# Reading a binding site on thymidylate kinase

A lone tryptophan lies among the leucines and charged side chains of a mostly helical patch on Streptomyces thymidylate kinase. That patch is the target for a 77-residue minibinder with two helices.

Target sequence: MRAGTRPYRILALEGIDGSGKTTAVGRIAEEFGPAVRTERLSPRMGGVFRELIKESPESTARYQDLIPGALRHAAYVIDAISQFHYLDTEYARHDWLVFDRWLPTYEVYCEGRGVHDDWYRRLADLLPVPDLLIRLRTSPEVAARRVTRRGDWTADHWSAERLLADLTRLDRGYDRAFEGTAHHVVDGDRDAEVVYDEIASLLREAG

Starting binder: MALLRWTPRFKRAFLRFIRRWFRRERRRFRRLLRRRARDDDDDDDDDDDAEIERALNRYRRLERQVMRDLREFLRSQ

Predicted complex (target, then binder):
Amino acid sequence: MRAGTRPYRILALEGIDGSGKTTAVGRIAEEFGPAVRTERLSPRMGGVFRELIKESPESTARYQDLIPGALRHAAYVIDAISQFHYLDTEYARHDWLVFDRWLPTYEVYCEGRGVHDDWYRRLADLLPVPDLLIRLRTSPEVAARRVTRRGDWTADHWSAERLLADLTRLDRGYDRAFEGTAHHVVDGDRDAEVVYDEIASLLREAG
Amino acid sequence: MALLRWTPRFKRAFLRFIRRWFRRERRRFRRLLRRRARDDDDDDDDDDDAEIERALNRYRRLERQVMRDLREFLRSQ
């Protein structure tokens, strides 16, 4: 899907957990009102994964721990394709769609399996290319402190050392995922107002 | 990172769940299209039904393309 043929534009905001993405997306929604629709990619496939693992005796594990990365990658792309088809008319009511995460996240969390295969390219070609792709780059140390403060599953179940190591590994994964892909980098270690002002400026300039 | 391996049993289960997911998505899409038709002040229900079926047929073509590509992917694994 070509970027210049849509009635709307797409901003995709990427970064590791604790980078400040959700705060920035919320601020965009407040400032730009109904001209912007905030969105998550692949919103329905998680239900399928949960059904699949209920047939397993390891039902207390997260589905990310039980289902192979390449398989999750394919399923998320399928869901995203259906999402744009299903919501086509609704999306056309807005000037911008703002996605909290995009395809780079799938490459990072699904181990990049199959991204060079013909089947993946054919599926990915059915998805739009974002008009603005932003990596909110936050150091793993800052991100780890933010994750610990807010208290999520990993903060509740992992040591501080394991959390930092995992965020460091994921940050390197994003380095690889963004290699050769046009994007903007915004330094996420800075104060939230400064970070937001930069993101909002990029969005206004693209509009 | 997954605990499960690429067994034929797991591949079959995955295909089954994706087919089931598509069936649910088609039903959901039909309901959405019917709601949009009711909210439109257009009095011609026959034109609405034909338009809904055309939209569903486009979705079915997408589904077939996706399922073909997915089967090819699973064979390569």

Every structure and effect on binding described here comes from computation, not experiment. Each candidate makes substitutions in the working design, the best binder so far, and is compared with it.

## Arginine 58 to histidine

How does histidine fare at this second-helix position? It comes out far behind in the prediction. The binder's Arg58 only grazes the target's His85, yet the candidate has no reliable binding pose. So faint a contact does not explain the loss.

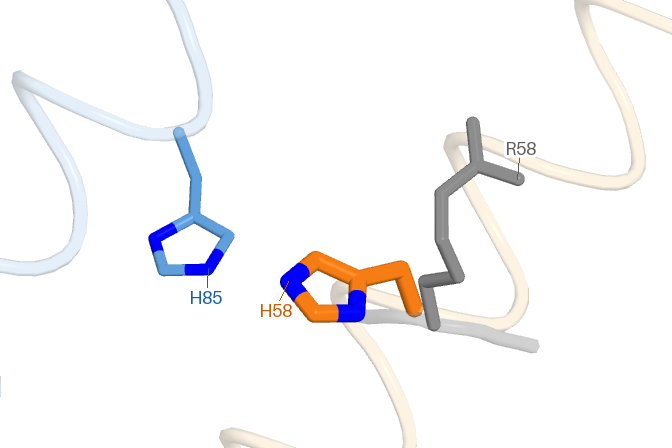
Arginine 58 to histidine near the target's His85, with the old side chain gray, the new one orange and target residues blue. The close-ups each come from a single predicted structure, whose polar contacts are dashed; the text follows the consensus of the predictions, so the two can differ.

## Phenylalanine 14 to asparagine, glutamate 25 to glutamine

What do two amides do in the first helix? The prediction puts them far behind. The binder's Phe14 rests on the target's Leu71, and its Glu25 forms a salt bridge with the target's Arg44. Losing the ring, the charge or both could explain why the pose becomes uncertain.

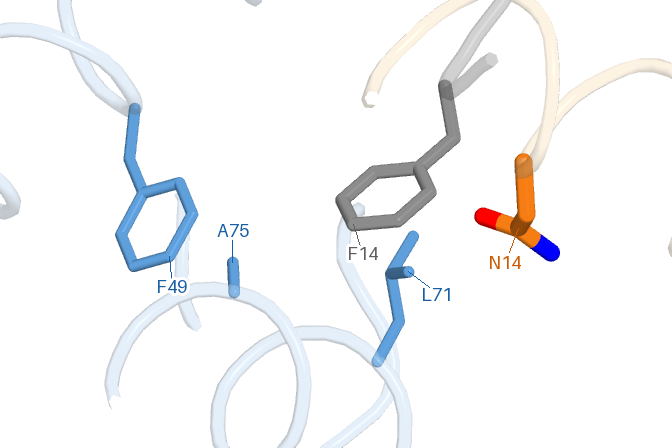
Phenylalanine 14 to asparagine, with the target's Phe49, Leu71 and Ala75.

## Phenylalanine 73 to proline

What follows from proline late in the second helix? This candidate falls far behind, with no dependable predicted pose. The binder's Phe73 lies against the target's Trp119. Proline removes that aromatic contact and, lacking a backbone NH, probably disturbs the helix too.

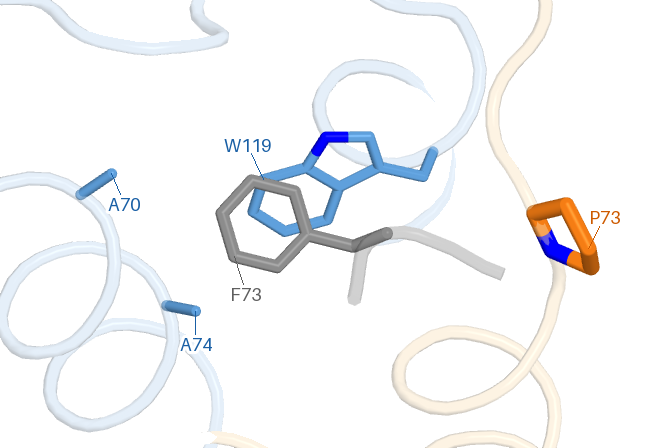
Phenylalanine 73 to proline, laid onto the earlier pose, with the target's Ala70, Ala74 and Trp119.

## Arginine 28 to glutamine

How does a neutral residue fare at this first-helix position? It trails by a wide margin in the prediction, its placement unresolved. The binder's Arg28 sits near the like charge of the target's Arg44, but also packs against that residue and Tyr86. The packing may outweigh any repulsion.

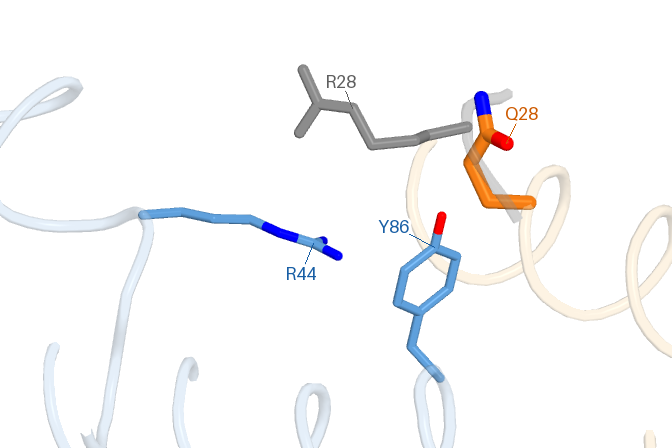
Arginine 28 to glutamine, with the target's Arg44 and Tyr86.

## Arginine 36 to glutamate, alanine 55 to tryptophan

What comes of a charge reversal in one helix and added bulk in the other? The pair comes out far behind, lacking a trustworthy predicted pose. The binder's Arg36 touches the target's Thr89, while its Ala55 skims the target's His85. Glutamate might be repelled by the target's nearby Glu90, or tryptophan might crowd the interface.

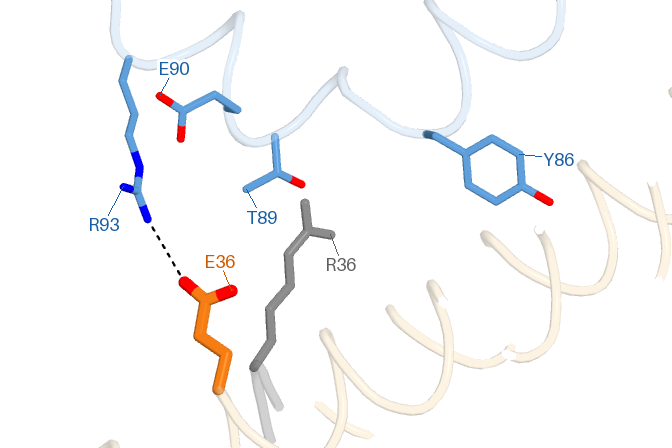
Arginine 36 to glutamate, with the target's Tyr86, Thr89, Glu90 and Arg93.

## Phenylalanine 10 to valine

How does a smaller hydrophobic residue do early in the first helix? Valine lands far behind in the prediction. The binder's Phe10 spans the target's Leu52, Ile67, Pro68 and Leu71, whereas valine reaches only Pro68. The binder's Arg16 and Phe17 also lose the target's Glu55, suggesting that the ring steadies this stretch.

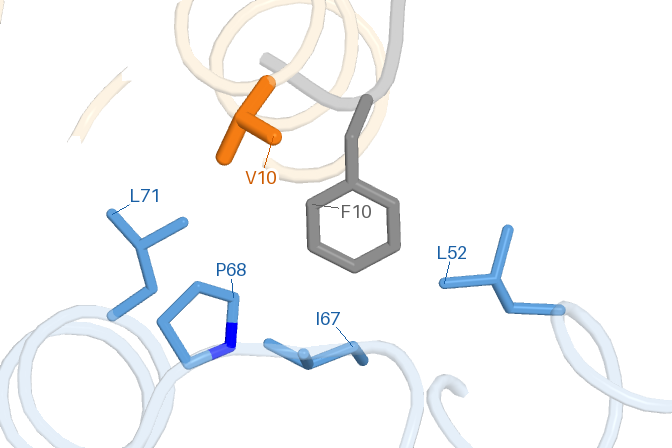
Phenylalanine 10 to valine, with the target's Leu52, Ile67, Pro68 and Leu71.

## Leucine 62 to isoleucine

What does an isomer do midway along the second helix? The prediction leaves it far behind, with no convincing pose. The binder's Leu62 fits against the target's Ile81 and His85. Isoleucine branches closer to the backbone, which may spoil the fit in this particular design.

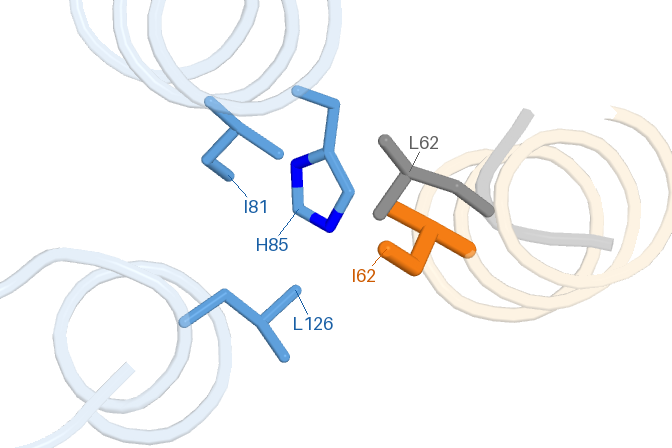
Leucine 62 to isoleucine, with the target's Ile81, His85 and Leu126.

## Leucine 74 to aspartate

How does an acid fare near the second helix's end? It comes out far behind in the prediction and finds no clear pose. The binder's Leu74 only brushes the target's Leu71, but a charge beside that hydrophobic side chain is plausibly costly.

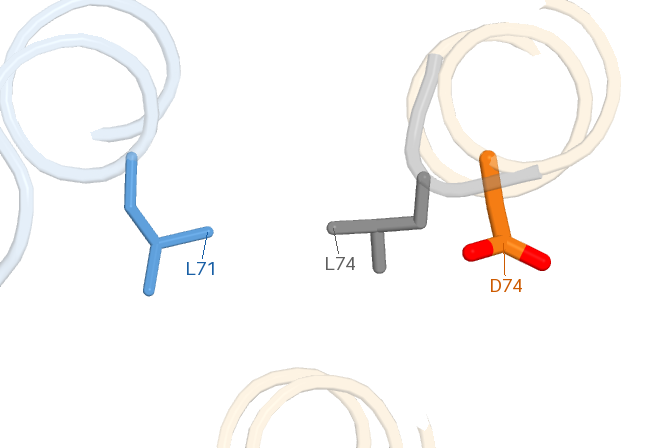
Leucine 74 to aspartate, laid onto the earlier pose, with the target's Leu71.

## Alanine 2 to proline, tyrosine 59 to phenylalanine

What happens when the opening loop and second helix change together? The candidate drops far behind, its predicted pose unreliable. The binder's Ala2 hardly meets the target's Asp65 and Leu66, while its Tyr59 packs against the target's Ser82 and His85 and hydrogen-bonds to Ser82. The missing hydroxyl is a reasonable suspect, though proline could contribute.

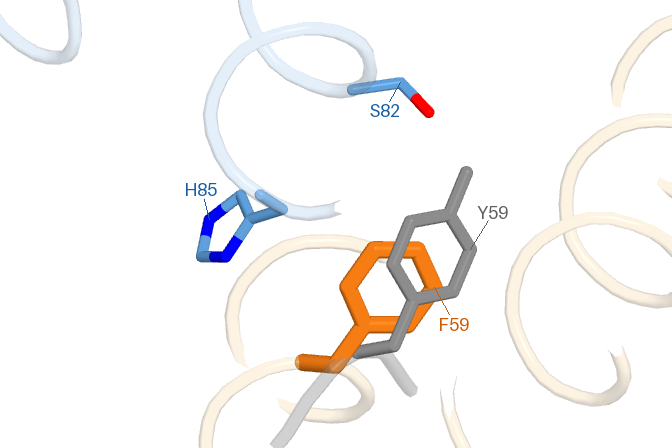
Tyrosine 59 to phenylalanine, with the target's Ser82 and His85.

## Phenylalanine 17 to valine, glutamate 25 to leucine

How do two aliphatic residues fare in the first helix? They finish far behind in the prediction, without a settled pose. The binder's Phe17 covers the target's Glu51, Leu52 and Glu55. Valine offers less surface, and leucine cannot bridge to the target's Arg44, so either could be responsible.

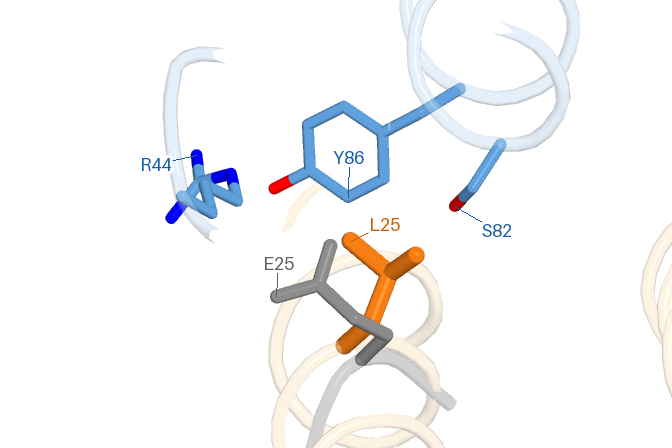
Glutamate 25 to leucine, laid onto the earlier pose, with the target's Arg44, Ser82 and Tyr86.

## Arginine 24 to tyrosine, glutamate 25 to tyrosine

What do neighboring tyrosines do in the first helix? Again the prediction puts the candidate far behind and leaves its pose uncertain. The binder's Arg24 and Glu25 form salt bridges with the target's Glu51 and Arg44, respectively. Neutral rings can preserve neither, which probably matters on this charged edge.

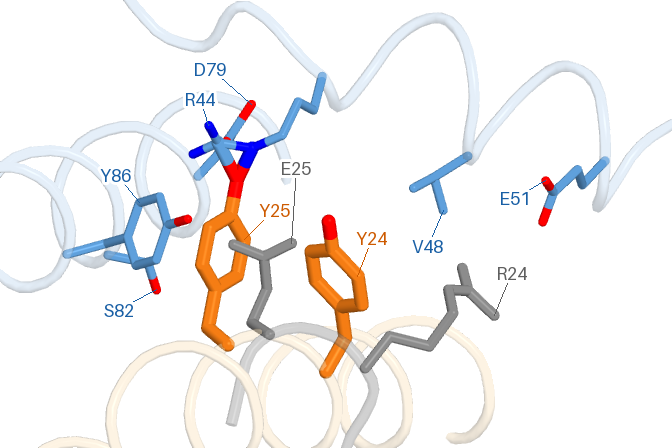
Arginine 24 and glutamate 25 to tyrosine, with target residues including Arg44, Glu51 and Tyr86.

## Phenylalanine 10 to leucine, arginine 20 to tyrosine

How does this first-helix pair compare? It comes out far behind, with no firm predicted pose. The binder's Arg20 scarcely reaches the target's Glu51. Like valine, leucine may be too small to replace the ring near the target's Pro68 and Leu71, although its effect is not isolated.

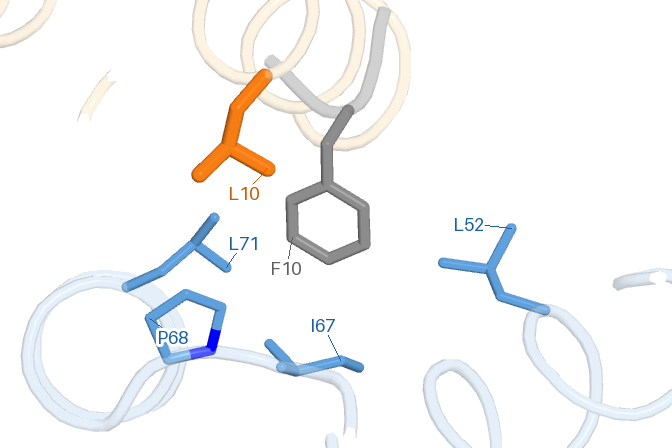
Phenylalanine 10 to leucine, with the target's Leu52, Ile67, Pro68 and Leu71.

## Methionine 1 to tyrosine

What does a ring do at the binder's tip? Tyrosine falls far behind in the prediction, and the pose becomes doubtful. The binder's Met1 has only a glancing contact with the target's Asp65, so the contacts leave this result unexplained.

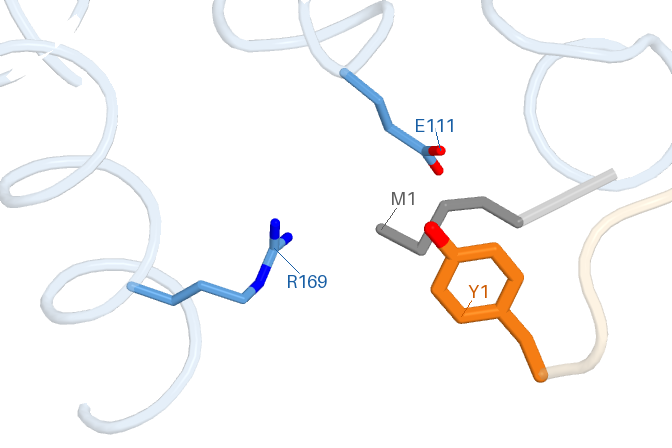
Methionine 1 to tyrosine, laid onto the earlier pose, with the target's Glu111 and Arg169.

## Phenylalanine 14 to tyrosine

What does an added hydroxyl do in the first helix? This candidate comes out far ahead in the prediction and becomes the working design. The binder's Tyr14 still packs against the target's Leu71, adds Leu52 and hydrogen-bonds to the Leu71 backbone. Meanwhile, the binder's Phe17 trades the target's Glu51 and Glu55 for Phe49. Tyrosine probably suits the spot because it combines a ring with a polar tip, whereas the earlier asparagine offers polarity alone.

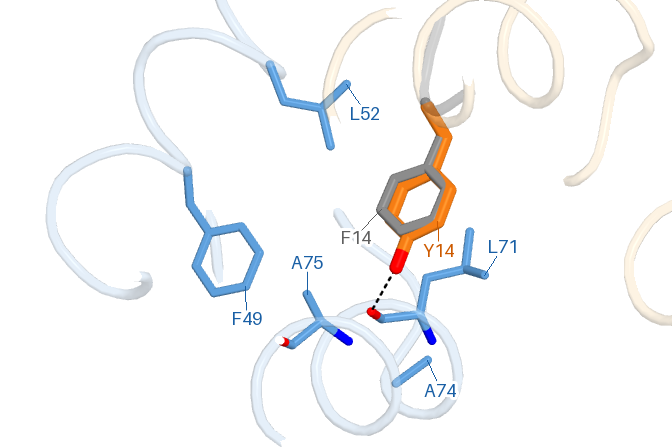
Phenylalanine 14 to tyrosine, with the target's Phe49, Leu52, Leu71, Ala74 and Ala75.

## Alanine 55 to lysine, aspartate 69 to isoleucine

How does this second-helix pair fare? The prediction places it ahead, and both substitutions join Tyr14 in the working design. Where alanine grazed the target's His85, lysine hydrogen-bonds to Thr89. Isoleucine gives up aspartate's salt bridge with the target's Arg122 but nestles against Trp119, Arg122 and Leu123, a largely nonpolar surface that seems to suit it.

Elsewhere, the binder's Arg58 gains a salt bridge with the target's Asp88, while the binder's Arg36 and Leu70 meet the target's Glu90 and Ile78, respectively. Neither substitution can be credited alone.

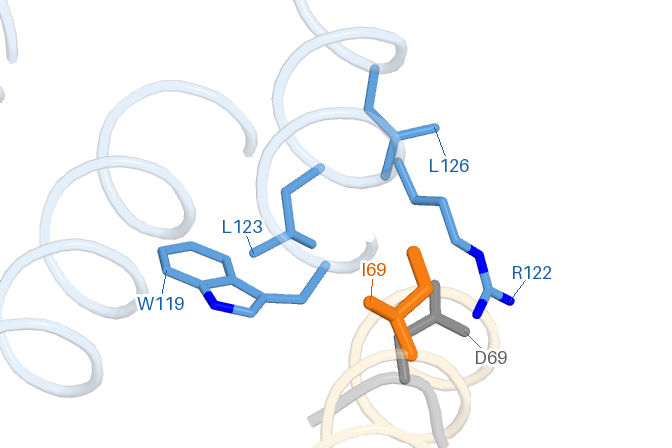
Aspartate 69 to isoleucine, with the target's Trp119, Arg122, Leu123 and Leu126.

## Leucine 4 to phenylalanine, phenylalanine 22 to glutamate

What follows when the opening loop gains a ring and the first helix loses one? The pair ends far behind in the prediction. The binder's Leu4 has no stable contact by now, and phenylalanine there reaches the target's Pro68. However, Glu22 barely meets the target's Ile78, where Phe22 packed, and the binder's Leu74 loses the target's Leu71. Charge beside hydrophobic Ile78 is the likelier cause.

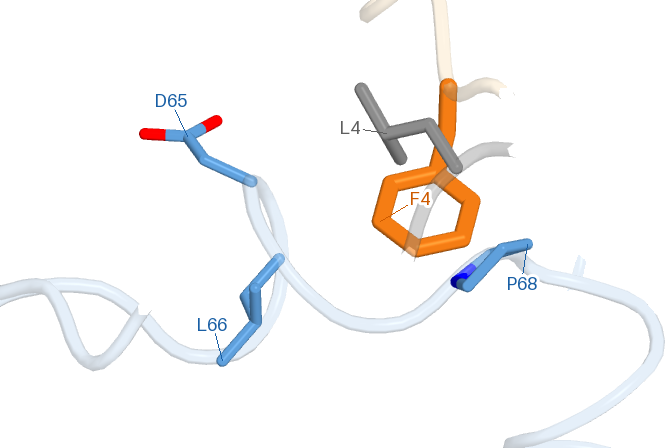
Leucine 4 to phenylalanine, with the target's Asp65, Leu66 and Pro68.

## Leucine 3 to glutamate, leucine 62 to isoleucine

How does isoleucine 62 do alongside an acidic loop substitution? The candidate comes out about level in the prediction, so neither is kept. Binder position 3 has no lasting contact either way, and Ile62 keeps the target's His85 but loses Ile81. The binder's Lys55 gains a salt bridge with the target's Asp88, while its Arg36 loses the target's Glu90. The strengthened interface may absorb a change that was costly earlier, though Glu3 could also matter.

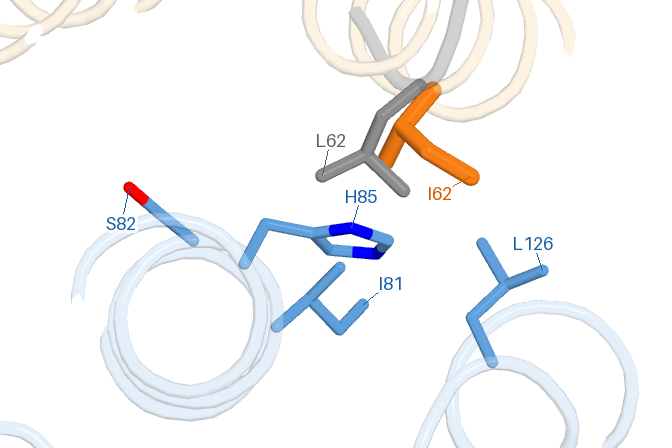
Leucine 62 to isoleucine, with the target's Ile81, Ser82, His85 and Leu126.

## Leucine 3 to valine

What does a shorter side chain do in the opening loop? The prediction shows essentially no change, and the working design stays. Neither residue holds a steady contact with the target, which probably explains the indifference.

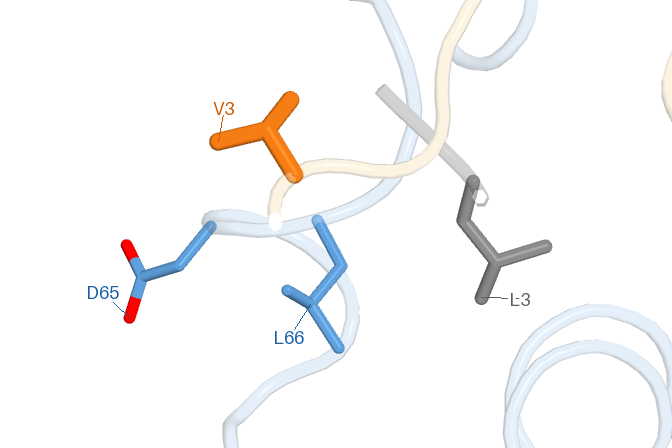
Leucine 3 to valine, with the old binder laid onto the new pose, near the target's Asp65 and Leu66.

## What this target wants from a binder

The best design carries Tyr14, Lys55 and Ile69. It comes out far ahead of the start, with a confidently predicted interface.

Final binder: MALLRWTPRFKRAYLRFIRRWFRRERRRFRRLLRRRARDDDDDDDDDDDAEIERKLNRYRRLERQVMRILREFLRSQ

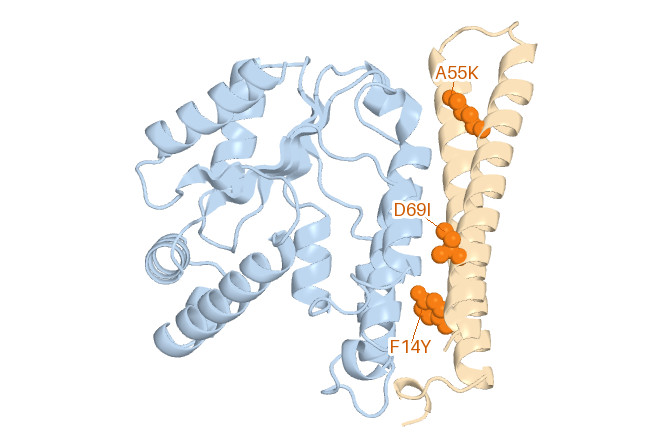
The whole final complex, with the target pale blue, the binder pale orange and side chains that differ from the start as orange spheres.

The predictions favor large nonpolar side chains over the target's hydrophobic surface. The binder's Phe10 covers the target's Pro68 and Leu71, and its Tyr14 adds a hydrogen bond to the Leu71 backbone. Binder residues Phe17, Trp21 and Phe22 cover the stretch formed by the target's Met45, Val48, Phe49 and Ile78. On the second helix, Leu62 meets the target's Ile81 and His85, while Ile69 and Phe73 lie against the target's Trp119.

Around this core, the modelled interface favors matched polar partners: the binder's Glu25, Arg36 and Arg58 pair with the target's Arg44, Glu90 and Asp88, and its Lys55 and Tyr59 hydrogen-bond to the target's Thr89 and Ser82. The binder's Arg28 is worth keeping despite the like charge nearby.

The predictions argue against shrinking Phe10, putting proline at 73 or placing an acid at 74. Less certainly, because the evidence comes from paired substitutions, they also discourage an acid at 22 and removing the charge at 25 or the hydroxyl at 59.